Scientist: The target is a putative pterin-4-alpha-carbinolamine dehydratase: MMSLTEKKCVPCEGGVPTIQGQEIENYTCQLKSKWTVVEEKLLRREFTFPDFVTALAFVNKVGAIAEEEGHHPDLHLSYGKVVVELWTHAIQGLSENDFIVAAKIDALGF

The starting minibinder is: QHHSSGIKATIAGENDPLKIEFEFDENGHPTLYIPEMKKPGKEFKEKLKKFLEEHKKFFEDYPELYEFLKSFL

Colleague: All the structures and binding changes we discuss are computed predictions, not measurements.

Scientist: True or false: Y33F/L65E would boost the binder's affinity for the target.

Colleague: False; predicted affinity goes down, so the starting design remains the parent. Binder Phe33 keeps the tyrosine's contact with target His76 and adds Asp74. Binder Glu65, in the second helix, still meets target Phe52, but the binder's Pro30 loses that contact and nearby packing shifts. Putting a charge against an aromatic ring in place of leucine may be costly, though neither edit is tested alone.

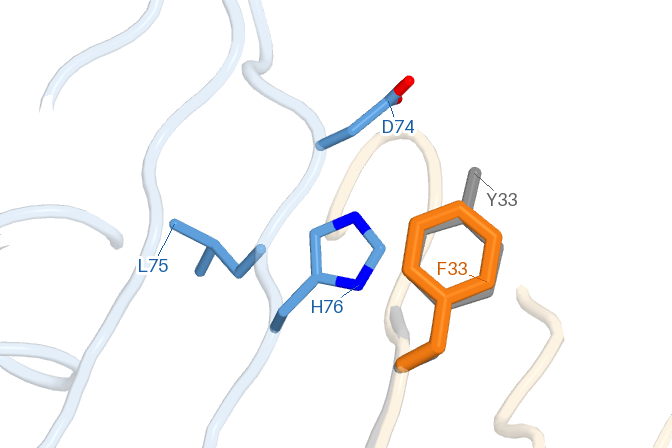
Y33F beside target Asp74, Leu75 and His76, with the old side chain gray, the new one orange and target residues blue. These views use one predicted model apiece and draw its polar contacts as dashes; the text counts only contacts that most of the models share.

Scientist: Is Y33L/E36W likely to make the binder stickier?

Colleague: No, it is predicted to be less sticky, and the parent stays. Binder Leu33 still touches target His76. In the binder's loop, Trp36 keeps the glutamate's contacts with target Asp74 and His89 but loses the backbone hydrogen bond to Pro73. The bulky ring may disturb the loop, but either edit could be responsible.

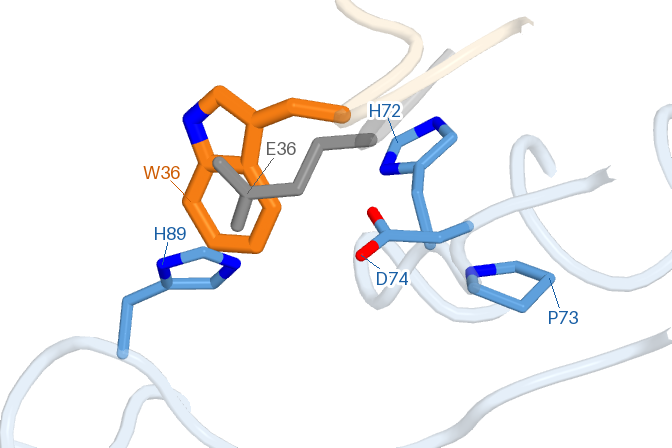
E36W with target His72, Pro73, Asp74 and His89.

Scientist: Would you expect M37F/K38R to destabilise the complex?

Colleague: No, the modelled complex is stabilised, and this becomes the parent. Binder Phe37 covers target Val59, Gly63 and Leu75, as methionine does, and adds a backbone hydrogen bond to Pro73. Binder Arg38 rests against target His72 and hydrogen-bonds to it, where lysine has no steady contact. Binder Lys39 also gains a backbone hydrogen bond to target Glu67. The ring plausibly fills the hydrophobic patch better, and arginine's flat, charged tip may suit histidine, but their contributions can't be separated here.

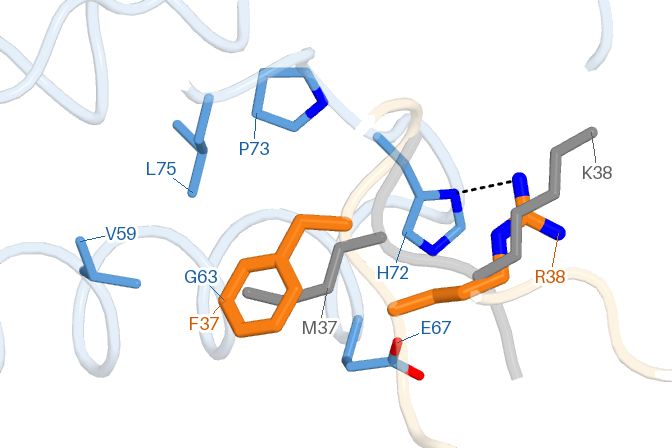
M37F/K38R with target Val59, Gly63, Glu67, His72, Pro73 and Leu75.

Scientist: Should T31L be considered a gain-of-binding variant?

Colleague: No, the predicted effect is neutral, so it isn't kept. At this position in the binder's third strand, threonine and leucine both lie against target Ser78. The extra hydrophobic bulk finds no new partner.

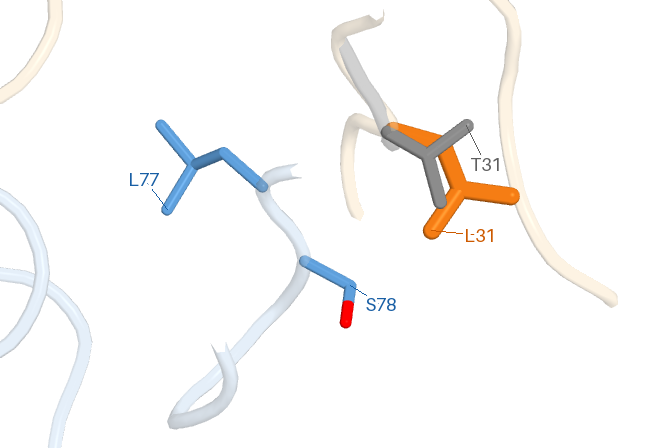
T31L with target Leu77 and Ser78.

Scientist: Say what T31L/L32I does to the interaction.

Colleague: Nothing notable; the modelled interaction holds, and the parent stays. Binder Leu31 again meets target Ser78. Binder Ile32 preserves leucine's packing and backbone hydrogen bond with target Leu77 and also reaches Phe52, without evident benefit.

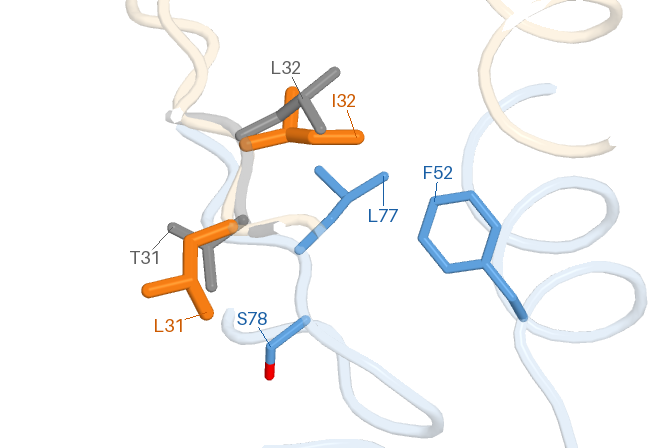
T31L/L32I with target Phe52, Leu77 and Ser78.

Scientist: Would one anticipate P35K binding less well than the parent?

Colleague: No; better binding is predicted, and it is carried forward. Like proline, binder Lys35 only grazes target Pro73 and Asp74, though binder Tyr33 now reaches Asp74. Lysine might attract that acid, or removing proline might relax the end of the strand.

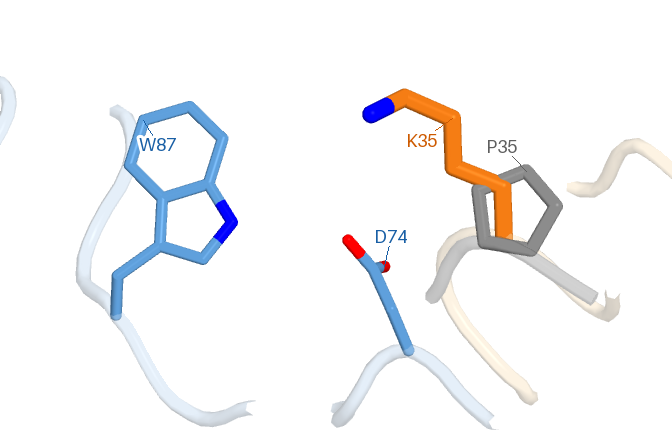
P35K with target Asp74 and Trp87.

Scientist: True or false: R38A would boost affinity.

Colleague: False; computed affinity drops, so binder Arg38 stays. In this parent it leans on target His72 without a steady hydrogen bond. Alanine touches the same residue, but presumably offers too little surface or lacks a useful charge.

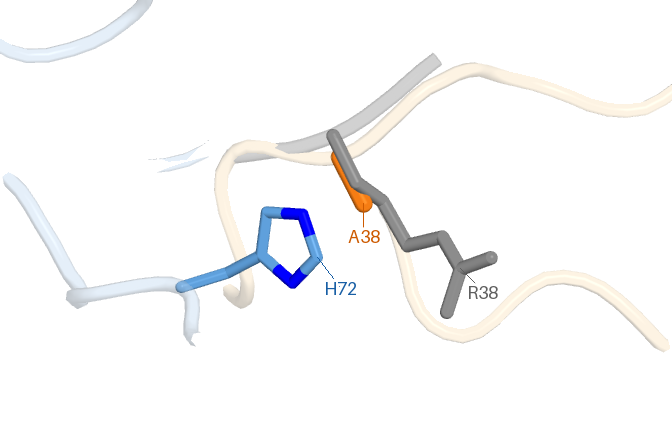
R38A with target His72.

Scientist: Is K35A likely to make the binder stickier?

Colleague: No, predicted binding is about unchanged, and binder Lys35 remains. Both side chains merely brush target Pro73 and Asp74. Since alanine does as well, the earlier gain probably comes from removing proline rather than adding charge.

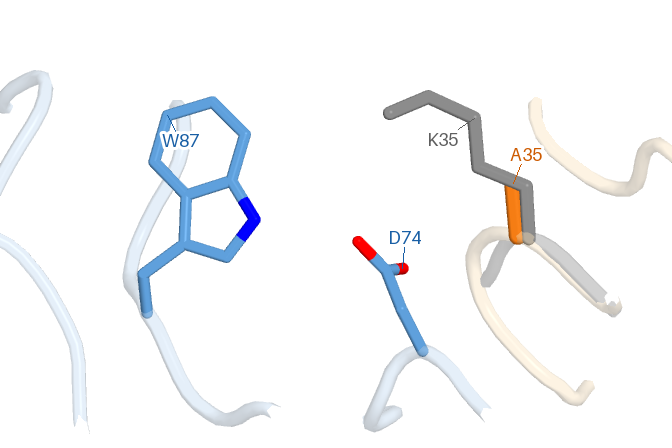
K35A with target Asp74 and Trp87.

Scientist: Would you expect T31N/K57E to destabilise the complex?

Colleague: No, the complex is predicted to be stabilised, making this the new parent. Binder Asn31 only skims target Leu77 and Ser78, whereas threonine sits against Ser78. Position 57, in the binder's first helix, has no steady target contact before or after. Elsewhere, binder Tyr62 gains contact with target Phe52. That may help, but this round doesn't show which edit brings it about.

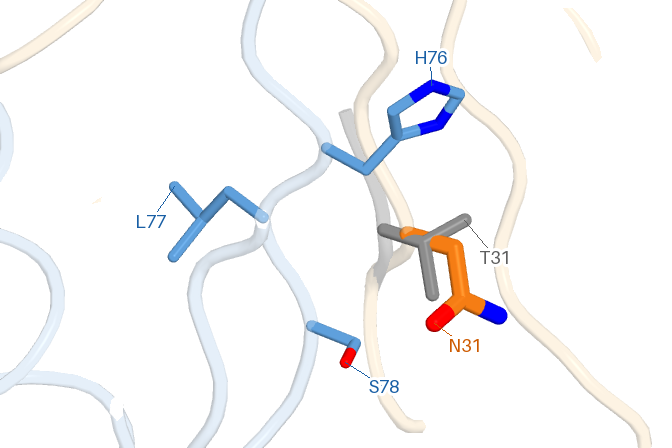
T31N with target His76, Leu77 and Ser78.

Scientist: Should S5P/E36D be considered a gain-of-binding variant?

Colleague: No, it is computed to be neutral, and the parent stands. The binder's loop position 5 has no lasting target contact either way. Binder Asp36 retains glutamate's charge and its backbone hydrogen bonds with target Pro73 and Asp74.

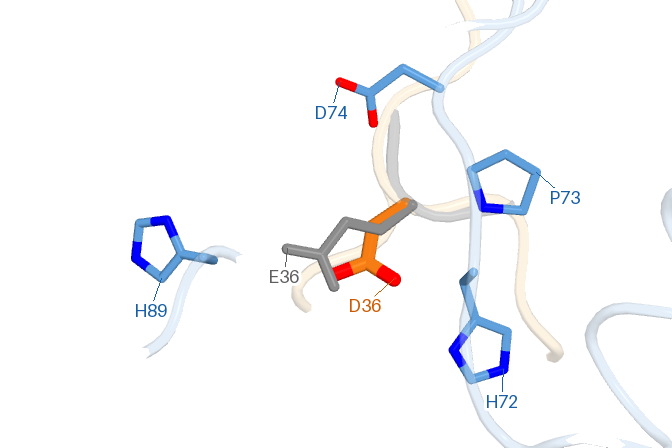
E36D, from S5P/E36D, with target His72, Pro73, Asp74 and His89.

Scientist: Say what E36D/E46K does to the interaction.

Colleague: The predicted interaction holds level, so neither edit is kept. Binder Asp36 again preserves both hydrogen bonds. Position 46, in the binder's first helix, makes no steady target contact with either charge.

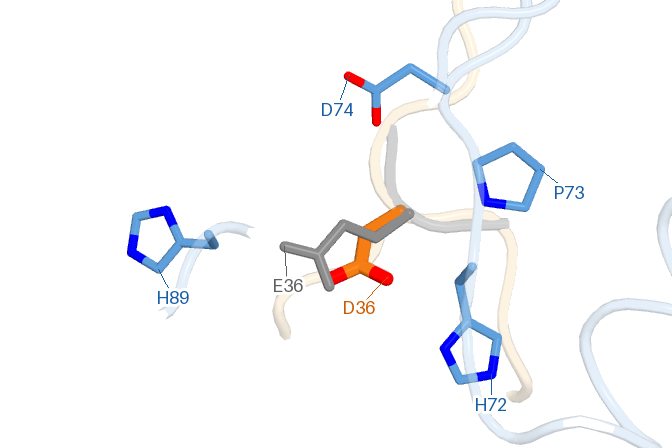
E36D, from E36D/E46K, with target His72, Pro73, Asp74 and His89.

Scientist: Would one anticipate N31F/R38E binding less well than the parent?

Colleague: Yes, far weaker binding is predicted, and the pair is dropped. Binder Phe31 spreads over target His76, Leu77 and Ser78, and binder Glu38 still touches target His72. However, binder Glu36 loses its bond to target Pro73, and binder Tyr62 leaves target Phe52. Given R38A, losing arginine probably contributes, and reversing the charge may add to the cost.

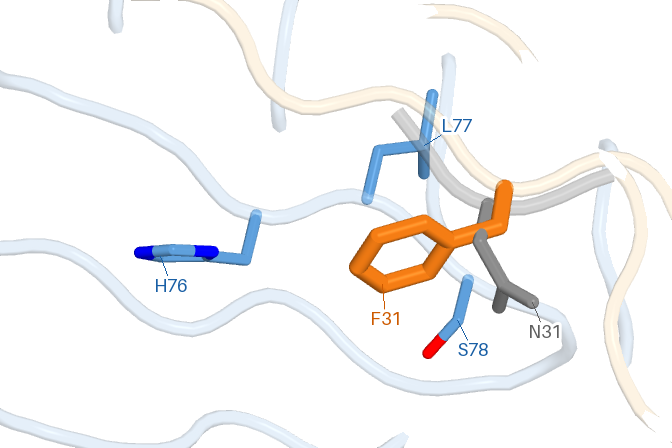
N31F with target His76, Leu77 and Ser78.

Scientist: True or false: L32R/R38L would boost affinity.

Colleague: False; predicted affinity falls sharply, and the parent stays. The binder can't be placed reliably, so there are no new contacts to interpret. Plausibly it suffers from putting a charge where its Leu32 meets target Leu77, while also taking its Arg38 away from target His72.

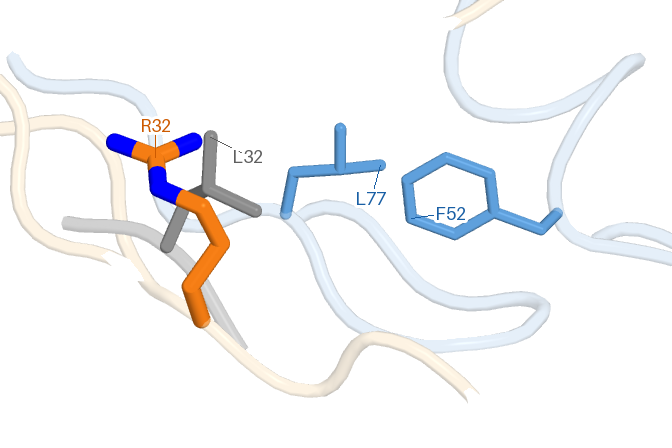
L32R with target Phe52 and Leu77.

Scientist: Is E36D alone likely to make the binder stickier?

Colleague: No, binding is expected to stay level, and binder Glu36 is retained. This time aspartate keeps the backbone hydrogen bond to target Asp74 but loses the one to Pro73, so that bond seems dispensable.

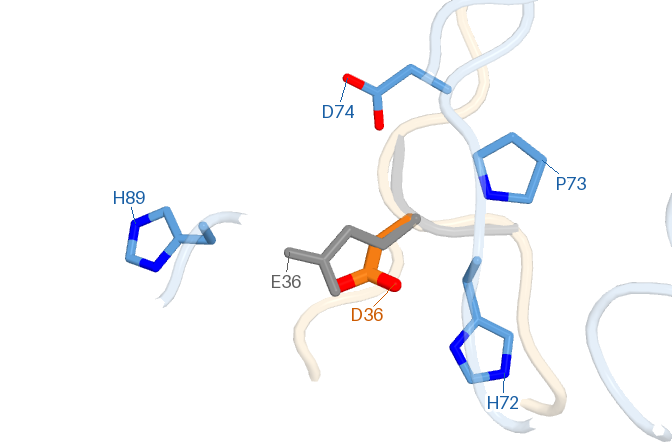
E36D with target His72, Pro73, Asp74 and His89.

Scientist: Would you expect N31F/L32M to destabilise the complex?

Colleague: Yes, the modelled complex is less stable, so the parent stands. Binder Met32 keeps leucine's contacts with target Leu77. Binder Phe31 presses on target His76 and Ser78, while binder Tyr62 again loses target Phe52. Both rounds with binder Phe31 share that loss, which casts suspicion on the ring without isolating it.

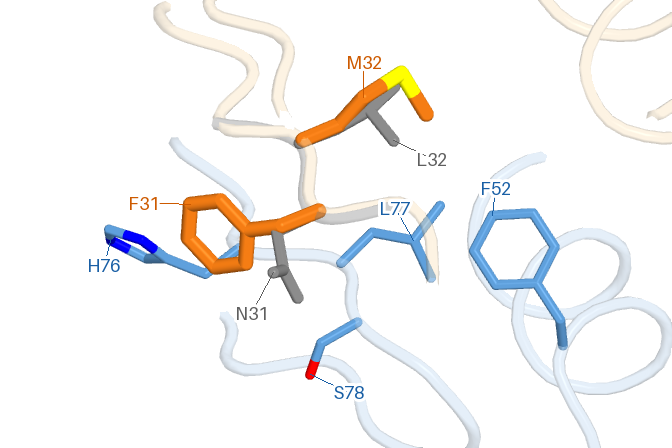
N31F/L32M with target Phe52, His76, Leu77 and Ser78.

Scientist: Should E36L be considered a gain-of-binding variant?

Colleague: No, it shows a large predicted loss of binding and is dropped. Binder Leu36 keeps the backbone bond to target Asp74 and loses the one to Pro73. Aspartate does the same harmlessly, so these contacts don't explain the result. This loop position may need an acidic, or at least polar, side chain.

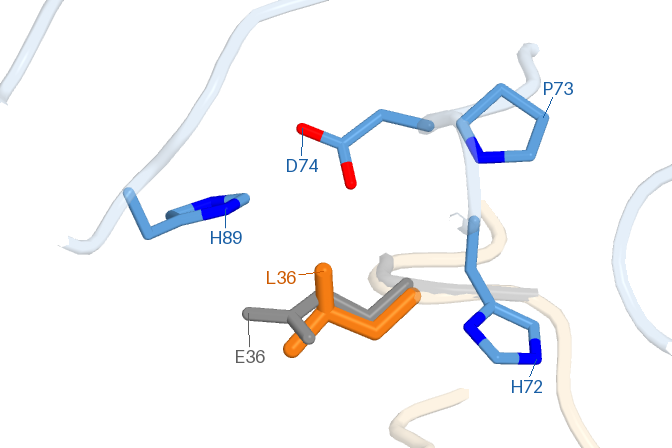
E36L with target His72, Pro73, Asp74 and His89.

Scientist: Say what E36P does to the interaction.

Colleague: It loosens the predicted interaction, and the parent stays. Binder Pro36 trades both backbone hydrogen bonds for contact with target His72, while binder Lys35 settles against target Asp74. Proline has neither a backbone NH nor a negative charge, and either absence could matter.

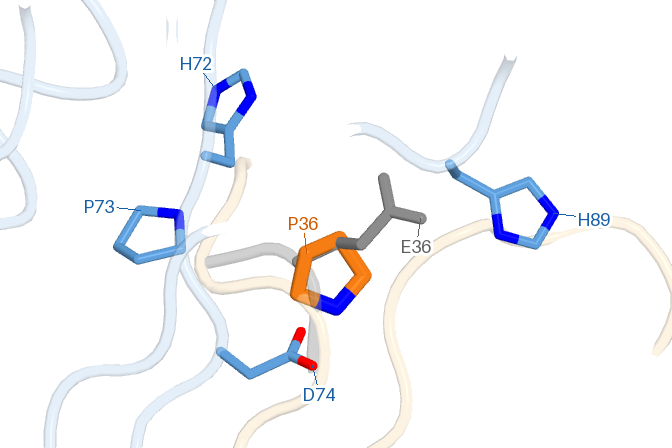
E36P with target His72, Pro73, Asp74 and His89.

Scientist: Which design comes out best overall?

Colleague: The one carrying T31N/P35K/M37F/K38R/K57E, which has a confidently modelled interface and is predicted to bind far better than the start: QHHSSGIKATIAGENDPLKIEFEFDENGHPNLYIKEFRKPGKEFKEKLKKFLEEHKEFFEDYPELYEFLKSFL

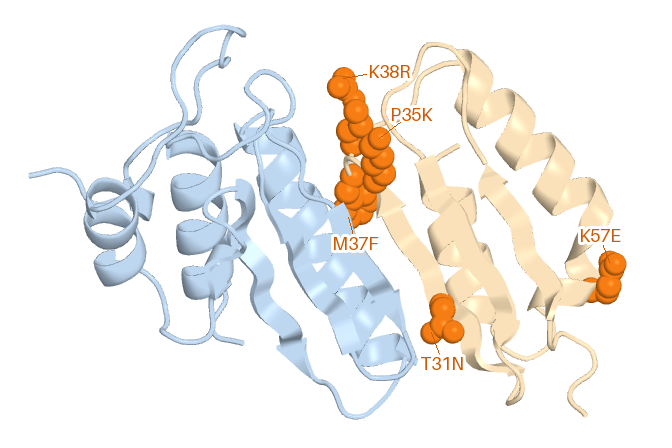
The final complex, with the target pale blue, the binder pale orange and side chains that differ from the start as orange spheres.

Scientist: So what does this target want from a binder?

Colleague: The predictions favor a strand that pairs with the target's own, with binder Leu32 and Ile34 bonding backbone to backbone with target Leu77 and Leu75. Binder Tyr33 lies over target Asp74 and His76. Hydrophobic packing flanks that pairing: binder Phe37 covers target Val59, Gly63 and Leu75, binder Phe68 meets target Leu56, Val59 and Asn60, and binder Pro30, Tyr62 and Leu65 gather around target Phe52.

Along the binder, they favor leucine or isoleucine at 32, lysine or alanine at 35, an acid at 36, and phenylalanine at 37 together with arginine at 38, which faces target His72. Binder Asn31 and Glu57 are supported only as a pair. The predictions argue against proline at 35 or 36, hydrophobic side chains at 36 and replacing the arginine at 38. Less certainly, because those edits come with others, they also disfavor phenylalanine at 31 and a charge at 32 or 65.